# Fitting a minibinder to a thioredoxin surface

How can a small protein hold on to a surface where oily rings, charged side chains and bare backbone lie side by side? The rings invite close nonpolar contact, while every polar group that gives up its water needs a partner in return. That was the problem posed by our target, a thiol-disulfide isomerase or thioredoxin from Bacteroidota.

The target sequence: MKQLFFLSAVIFSSSLVACSNNAAEQNTTSTATEQTISTSENAAAAPSANTNATSLPAFAMQDVNGNPVSLESFKGKKVFVNLWASWCPPCRREMSSIEKLRNGVDSNKVAFVMLSLDDNFNKAKTFIKRQKLSLPLYYPAENLPALFNVQAIPTTFIFNEAGNLLQRVDGGDEYNSEAYRKLLQ

The starting minibinder, 94 residues long: GNPIVMFSWRKPEKSESGLERELEYYTQPEPGKLSGVVQIREYEDRFIVYIFNKNGKLLKKEEVKNLEELKKLLEKYIGKALARSIVNIVERLQ

Folding the sequences together gives this model.
Amino acid sequence: MKQLFFLSAVIFSSSLVACSNNAAEQNTTSTATEQTISTSENAAAAPSANTNATSLPAFAMQDVNGNPVSLESFKGKKVFVNLWASWCPPCRREMSSIEKLRNGVDSNKVAFVMLSLDDNFNKAKTFIKRQKLSLPLYYPAENLPALFNVQAIPTTFIFNEAGNLLQRVDGGDEYNSEAYRKLLQ
Amino acid sequence: GNPIVMFSWRKPEKSESGLERELEYYTQPEPGKLSGVVQIREYEDRFIVYIFNKNGKLLKKEEVKNLEELKKLLEKYIGKALARSIVNIVERLQ
Repeated sequence: MKQLFFLSAVIFSSSLVACSNNAAEQNTTSTATEQTISTSENAAAAPSANTNATSLPAFAMQDVNGNPVSLESFKGKKVFVNLWASWCPPCRREMSSIEKLRNGVDSNKVAFVMLSLDDNFNKAKTFIKRQKLSLPLYYPAENLPALFNVQAIPTTFIFNEAGNLLQRVDGGDEYNSEAYRKLLQ
Repeated sequence: GNPIVMFSWRKPEKSESGLERELEYYTQPEPGKLSGVVQIREYEDRFIVYIFNKNGKLLKKEEVKNLEELKKLLEKYIGKALARSIVNIVERLQ
């Protein structure tokens, strides 16, 4: 049983989007705004989502070329944010499955953000190059927003096109699955 | 803040009746400085806990009935801060 986790003692129903991705898709100046953490809510009523304040943070990052990128600029797409580090064994173990998931979804509809928590971005770049992975890497350009101040890695946050949190995945997982492809379609 | 731990879901080699989830936690006081591994098998009414040192030696295997007992067990082997971090994750996953 590889698929769904159970943070979700009852999180049930999601939308999926097919996408493929490019490492060079971010080269825009960004502005950061931080929002508070909550469990995923996908209610029809906007007040519940706002009350929980679980939305895609305005958070300044840089891409592999050093260009500034705001995380919030990905609104309009589903956003897959993976917090990882090159020294993290379970992070490393899940990477190929994330790449396979990314190759199976529509890059015009889904953005992948592999946010490195290494103390030096070159460590993350070197790891991805050695593994011959084509995943879009980003690095913090400011202090992490509260939502990303996690107690454990890897941790994945999946947001819908409006920037509302669809799912939080704590710990390493197998992402090359129909459940995740459907969630991102 | 609590130390960062690393974990993953472990896929059981064989289906086991009543096993709801199995998690493997890598404990480290500083990033990149592994101190041990804790494996927790969660059943409907109990946890089976395996505690290993950084070299993979089993230090303790114990069954506990609830989160309070889990916390007390972990505190003895990995200290209060890491135990709290793991218990918080286990509780959130329920």

All structures and binding outcomes here were computed, with no affinity measurements behind them.

At the start, the binder's first strand paired with the target backbone through Val5 and Phe7. Between them, Met6 rested against the target's Trp87, Cys88, Pro89 and Pro90. From the binder's second strand, Tyr26 reached the same prolines, and from its second helix, Arg92 formed a salt bridge with the target's Asp170. Each trial was compared with the parent sequence, meaning the best design up to that point.

## 1. I4S+M6Y

With I4S+M6Y, predicted affinity fell. In the binder's first strand, Ile4 had touched the target's Ala152, and Met6 had covered the stretch from Trp87 to Pro90. The variant could not be placed reliably. Serine may have offered too little nonpolar surface, or tyrosine too much bulk, but the trial did not separate the two.

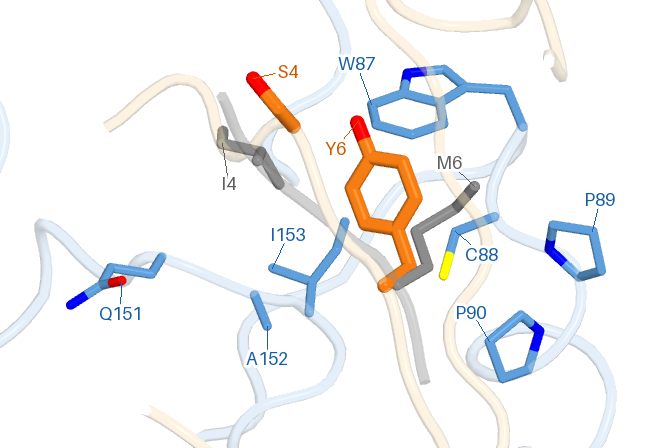
I4S+M6Y laid onto the parent's pose near target Trp87, Pro90 and Ala152, with old side chains gray, new ones orange and target residues blue. Throughout, dashed lines are the polar contacts of just the one model drawn; the discussion ignores those that don't recur across predictions.

## 2. F7L+Y26R

The pair F7L+Y26R was predicted to be damaging. Binder Phe7 had lain against the target's Ala152, Asp170 and Gly171, while Tyr26 had covered the prolines and hydrogen-bonded to the target's Arg93. No dependable arrangement emerged afterward. Losing either ring could have cost packing, and the new arginine might have been repelled by Arg93.

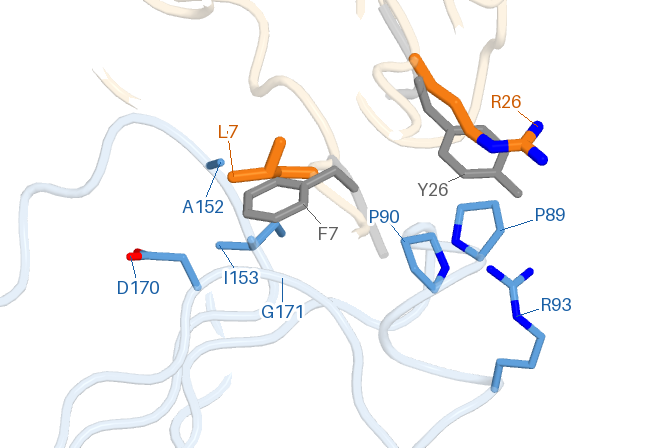
F7L+Y26R laid onto the parent's pose, with target Pro89, Pro90, Arg93, Ala152 and Asp170.

## 3. V5M+L93N

V5M+L93N made the design less likely to bind, by the model. Binder Val5 had paired with the backbone of the target's Gln151 and Ile153, whereas Leu93, in the binder's second helix, had only grazed Asp170. The variant's placement was uncertain. Branched valine suits a strand and leucine suits a helix, so either substitution might have unsettled the local structure.

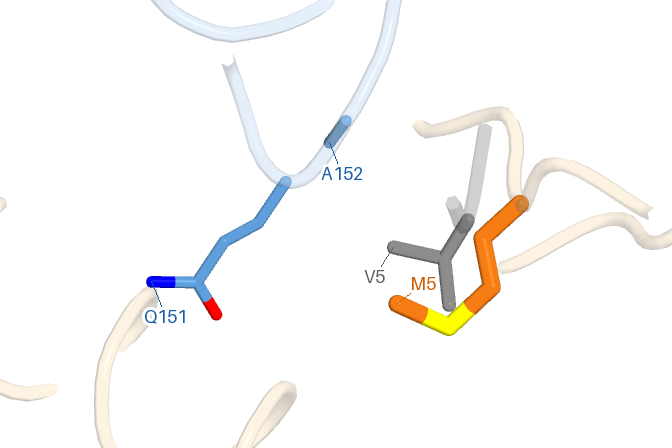
V5M laid onto the parent's pose beside target Gln151 and Ala152.

## 4. M6A

M6A was predicted to improve binding. Alanine kept methionine's contacts with the target's Trp87, Cys88 and Pro90, though not Pro89. As the binder shifted, its Ile89 met the target's Gln151, its Pro31 left Trp87, and hydrogen bonds from Phe7 to target Gly172 and from Ser8 to target Arg93 disappeared. Despite those losses, a small side chain may have let the strand sit more comfortably. M6A entered the parent sequence.

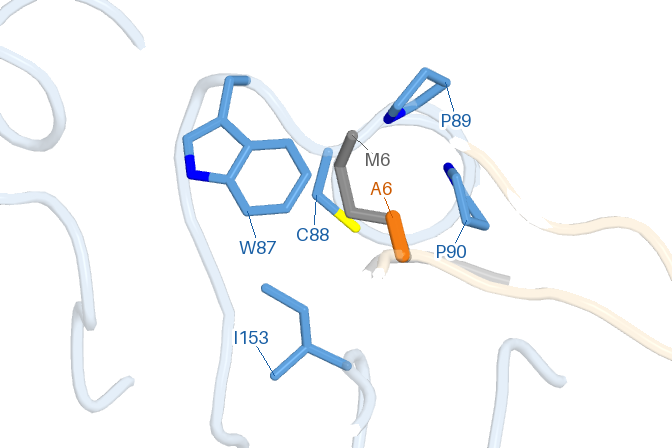
M6A against target Trp87, Cys88 and Pro90, with the old binder laid onto the new pose.

## 5. R41F

Predicted affinity dropped with R41F. Arg41, in the binder's third strand, had brushed the target's Leu4, and phenylalanine found no lasting partner. Binder Tyr26 also lost its hydrogen bond to the target's Arg93, and binder Ile89 left Gln151. Trading a charge for an oily ring may have disturbed the binder, but the contacts at this position explained little.

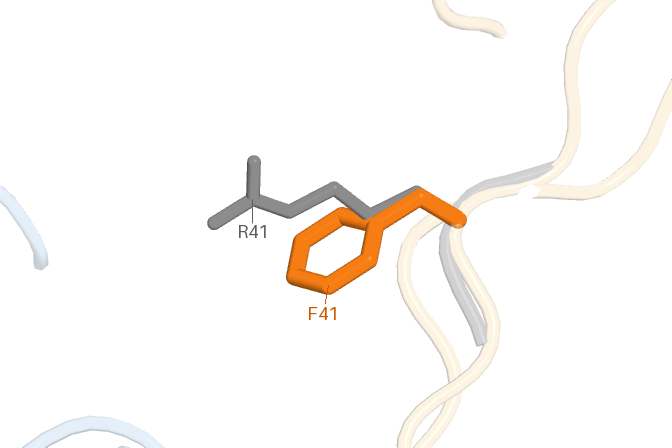
R41F, with the old binder laid onto the new pose and no target residue near enough to draw.

## 6. F52Y

F52Y was predicted to be tolerated. Phe52, in the binder's fourth strand, had made no consistent contact, while tyrosine reached the target's Gln3 and Leu7. The added contact brought no evident benefit, and the parent sequence kept phenylalanine.

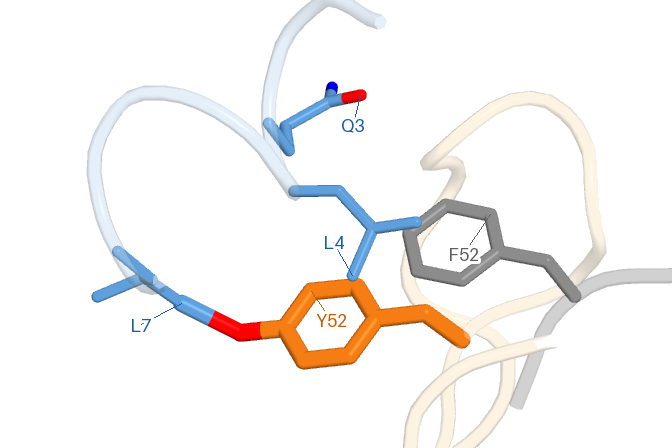
F52Y near target Gln3, Leu4 and Leu7.

## 7. S85I

With S85I, predicted affinity rose sharply. Ser85, in the binder's second helix, had scarcely reached the target's Gln151, but isoleucine settled against it. Glutamine has a hydrocarbon stem beneath its polar tip, which a larger nonpolar neighbor could plausibly cover.

Binder Pro29 also gained contact with the target's Trp87. Meanwhile, Tyr26 and Ile89 lost the same interactions as in trial 5, so those losses alone were unlikely to explain that earlier result. S85I was carried forward.

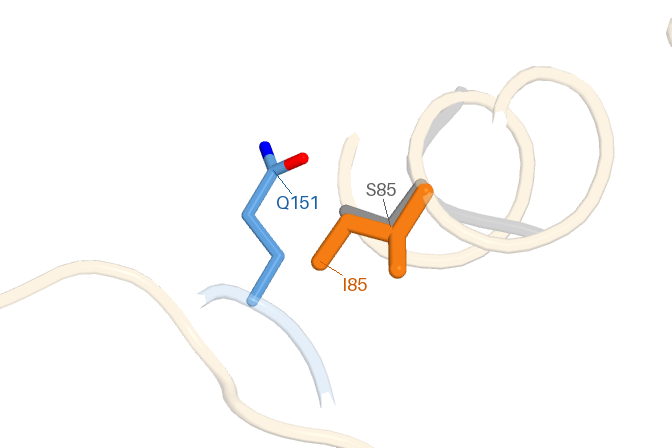
S85I beside target Gln151, with the old binder laid onto the new pose.

## 8. L23Y+Q28Y

L23Y+Q28Y made the design far more likely to bind, by the model. Both positions lay in the binder's second strand. Gln28 had already touched the target's Trp87, and tyrosine kept that contact while adding a hydrogen bond to its backbone. Position 23 went from no regular contact to a glancing one with the target's Ile11.

A ring tipped with a hydroxyl seemed well suited to a tryptophan with accessible backbone. Still, the binder adopted a different pose, and neither substitution was tried alone, so the credit belonged to the pair. Both joined the parent sequence.

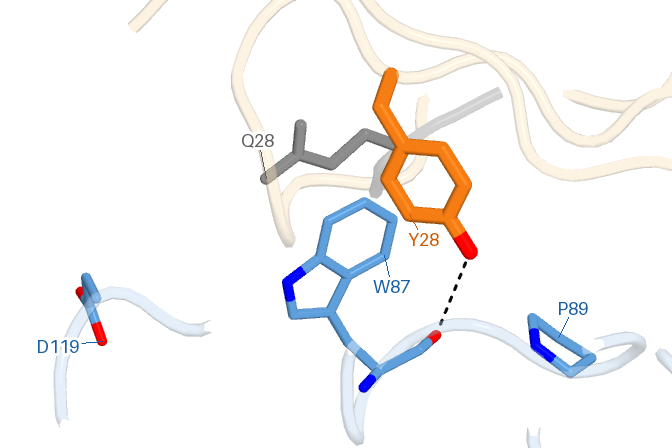
Q28Y with target Trp87, Pro89 and Asp119.

## 9. A6M+I85N

A6M+I85N was predicted to impair binding severely. Binder Ala6 had touched the target's Cys88 and Pro90. Methionine added Trp87 and Ile153, but binder Ile4 lost its own contact with Trp87, suggesting crowding. Asn85 still met the target's Gln151, though with a polar side chain. Both substitutions ran against the preferences seen in trials 4 and 7, and their shares of the damage remained unknown.

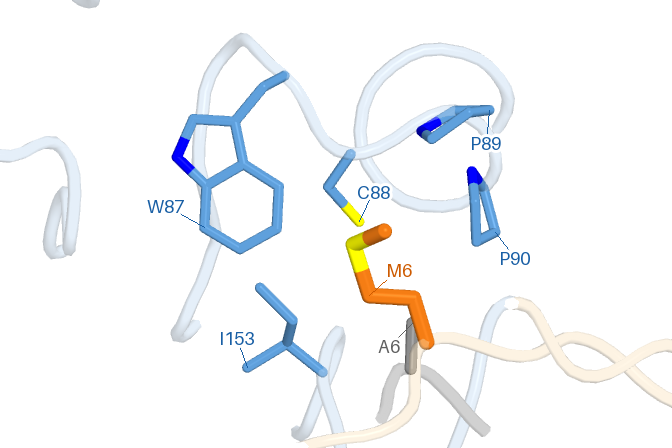
A6M among target Trp87, Cys88, Pro90 and Ile153.

## 10. W9Y

W9Y left predicted affinity about level. Trp9, in the binder's first strand, had hydrogen-bonded to the backbone of the target's Asp170, whereas tyrosine only skimmed Asp170 and Gly172. That bond appeared dispensable, at least with another aromatic residue in place. The parent sequence retained tryptophan.

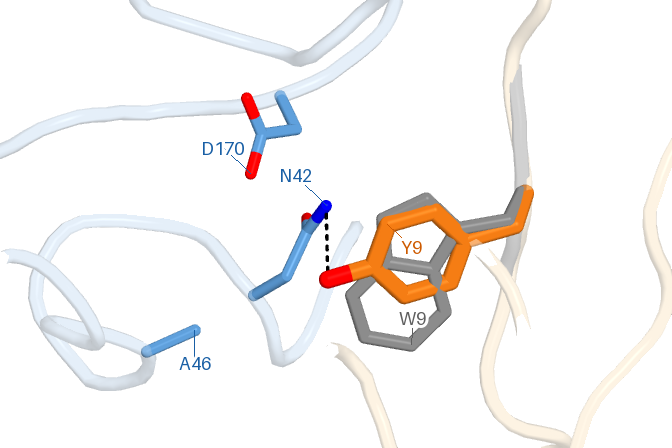
W9Y near target Asn42, Ala46 and Asp170, with the old binder laid onto the new pose.

## 11. K11T

By the model, K11T was neutral. Neither lysine nor threonine engaged the target steadily from this binder loop, which probably explained the indifference. Binder Glu24 picked up contact with the target's Phe12, but the substitution was not kept.

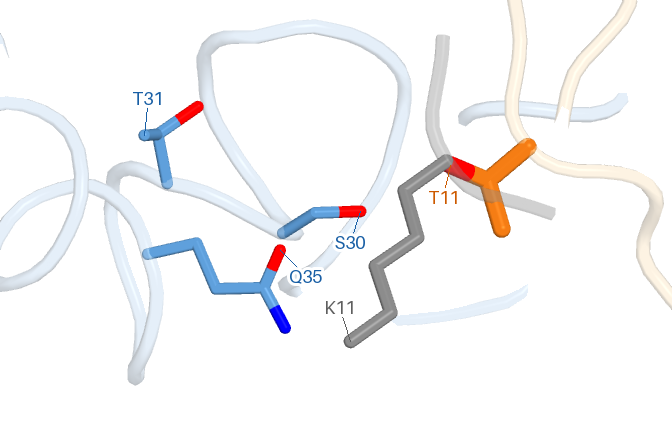
K11T with target Ser30, Thr31 and Gln35.

## 12. L34V+F52E

After L34V+F52E, the design was about as likely to bind as before, by the model. Leu34, in a binder loop, had lightly touched the target's Gln3, and Phe52 had grazed Val10. Neither replacement held a contact, suggesting that these marginal encounters had contributed little. The parent sequence stood.

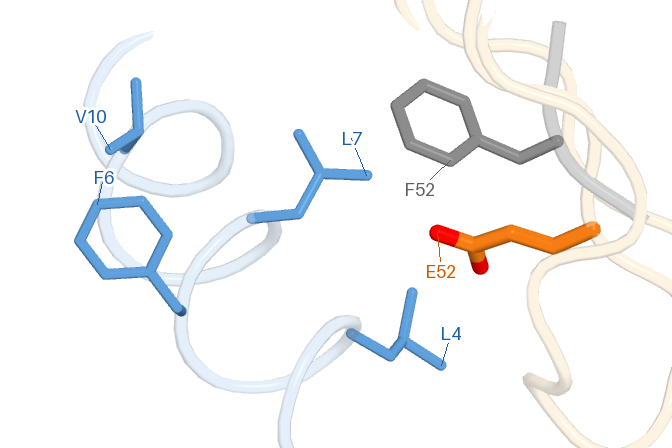
F52E near target Leu4, Phe6, Leu7 and Val10.

## 13. I4L

The substitution I4L was predicted to be tolerated. Like isoleucine, leucine in the first strand nestled against the target's Trp87, Gln151 and Ile153. The site apparently accepted the same nonpolar volume with different branching. Isoleucine stayed.

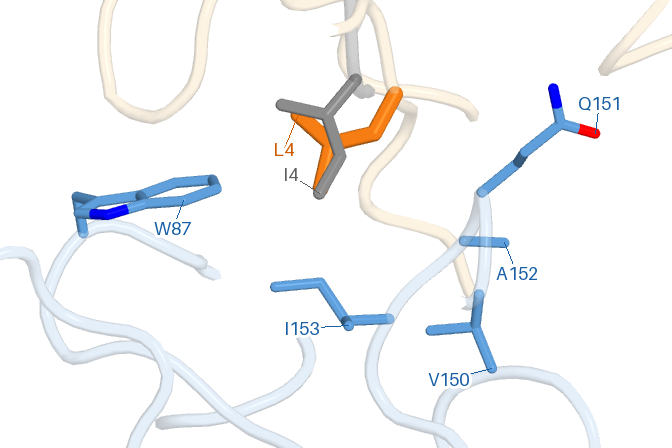
I4L against target Trp87, Gln151 and Ile153.

## 14. I4V

Predicted affinity hardly moved with I4V. The shorter valine kept the target's Trp87 and Gln151 but no longer reached Ile153, and binder Glu24 gained contact with the target's Phe12. Position 4 thus seemed to allow some latitude in size as well. The parent sequence was unchanged.

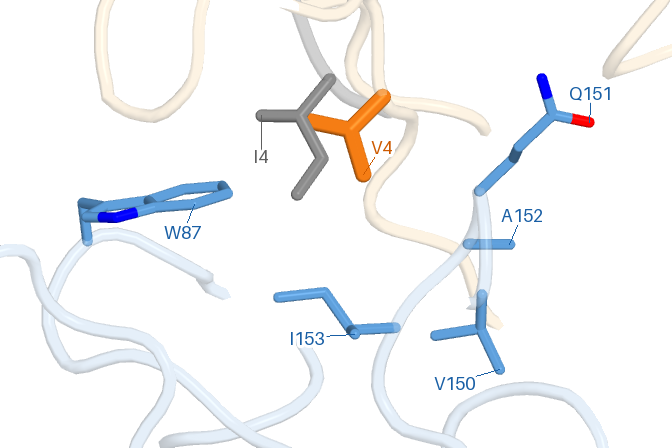
I4V beside target Trp87, Gln151 and Ile153.

## 15. E24Q+F52D

E24Q+F52D made little difference to predicted binding. Glu24, in the binder's second strand, had touched the target's Ile11 and formed a salt bridge with Arg93, while glutamine merely brushed the target's Leu4. Position 52 traded a faint contact with target Val10 for one with Leu7. Exposed salt bridges compete with water, which may explain why this one seemed expendable. Neither substitution was retained.

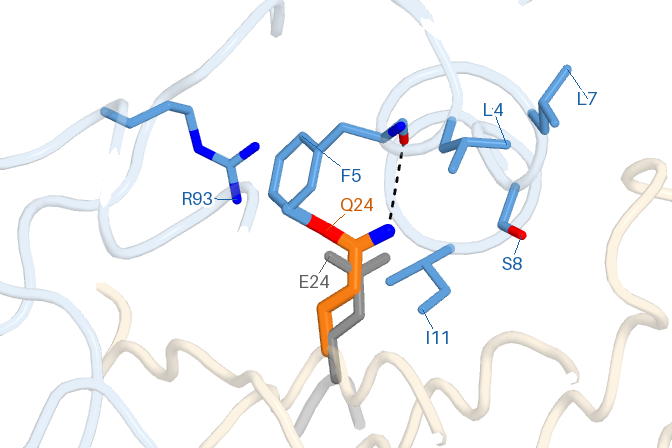
E24Q with target Leu4, Ile11 and Arg93.

## 16. S8T+Y25F

S8T+Y25F was predicted neither to improve nor to impair binding. Ser8, in the binder's first strand, had rested on the target's Gly172, and threonine added a hydrogen bond to that residue's backbone. Position 25, in the second strand, had no stable target contact with either ring. The new bond may simply have replaced one to water, and the parent sequence stayed as it was.

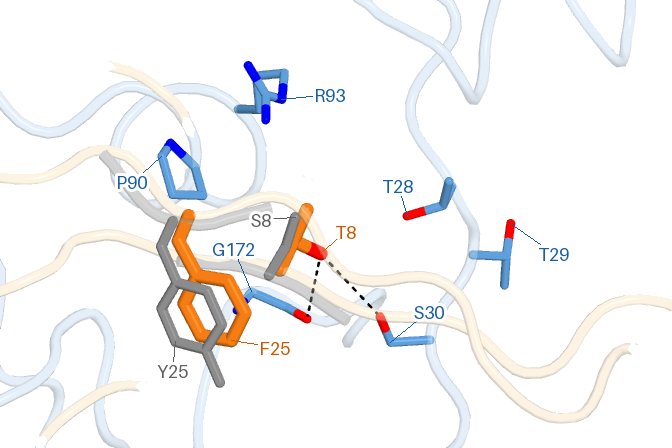
S8T+Y25F with target residues including Pro90, Arg93 and Gly172.

## What the target asked of a binder

The best design carried M6A+L23Y+Q28Y+S85I. By the model, it was far more likely to bind than the starting design, and its interface was predicted with confidence.

Its sequence: GNPIVAFSWRKPEKSESGLEREYEYYTYPEPGKLSGVVQIREYEDRFIVYIFNKNGKLLKKEEVKNLEELKKLLEKYIGKALARIIVNIVERLQ

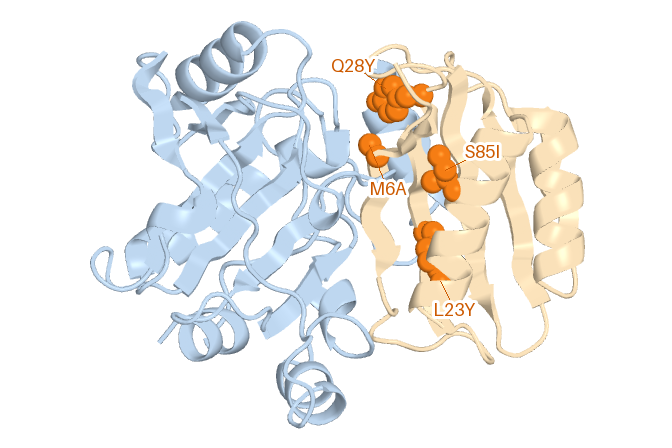
The whole final complex, with the target pale blue, the binder pale orange and side chains that differ from the start as orange spheres.

The predictions favored a binder built around a paired strand, with Val5 and Phe7 hydrogen-bonding to the target backbone at Gln151, Ile153 and Gly172. Along that strand, they preferred a small alanine at position 6, facing the target's Cys88 and Pro90, and accepted isoleucine, leucine or valine at position 4.

Around the strand, they favored nonpolar isoleucine at position 85 against the target's Gln151, and the tyrosine pair at 23 and 28, with Tyr28 both contacting Trp87 and bonding to its backbone. The rings of binder Phe7 and Tyr26 covered the target's Ala152 and prolines, respectively. Binder positions 8, 9, 11, 24, 25, 34 and 52 tolerated the substitutions tried, even when a hydrogen bond or salt bridge came or went.

The predictions argued against methionine at position 6, a small polar residue at 85 and phenylalanine at 41. They also disfavored I4S+M6Y, F7L+Y26R and V5M+L93N, each known only as a pair. Overall, they favored keeping the strand paired and surrounding it with nonpolar and aromatic side chains sized to fit.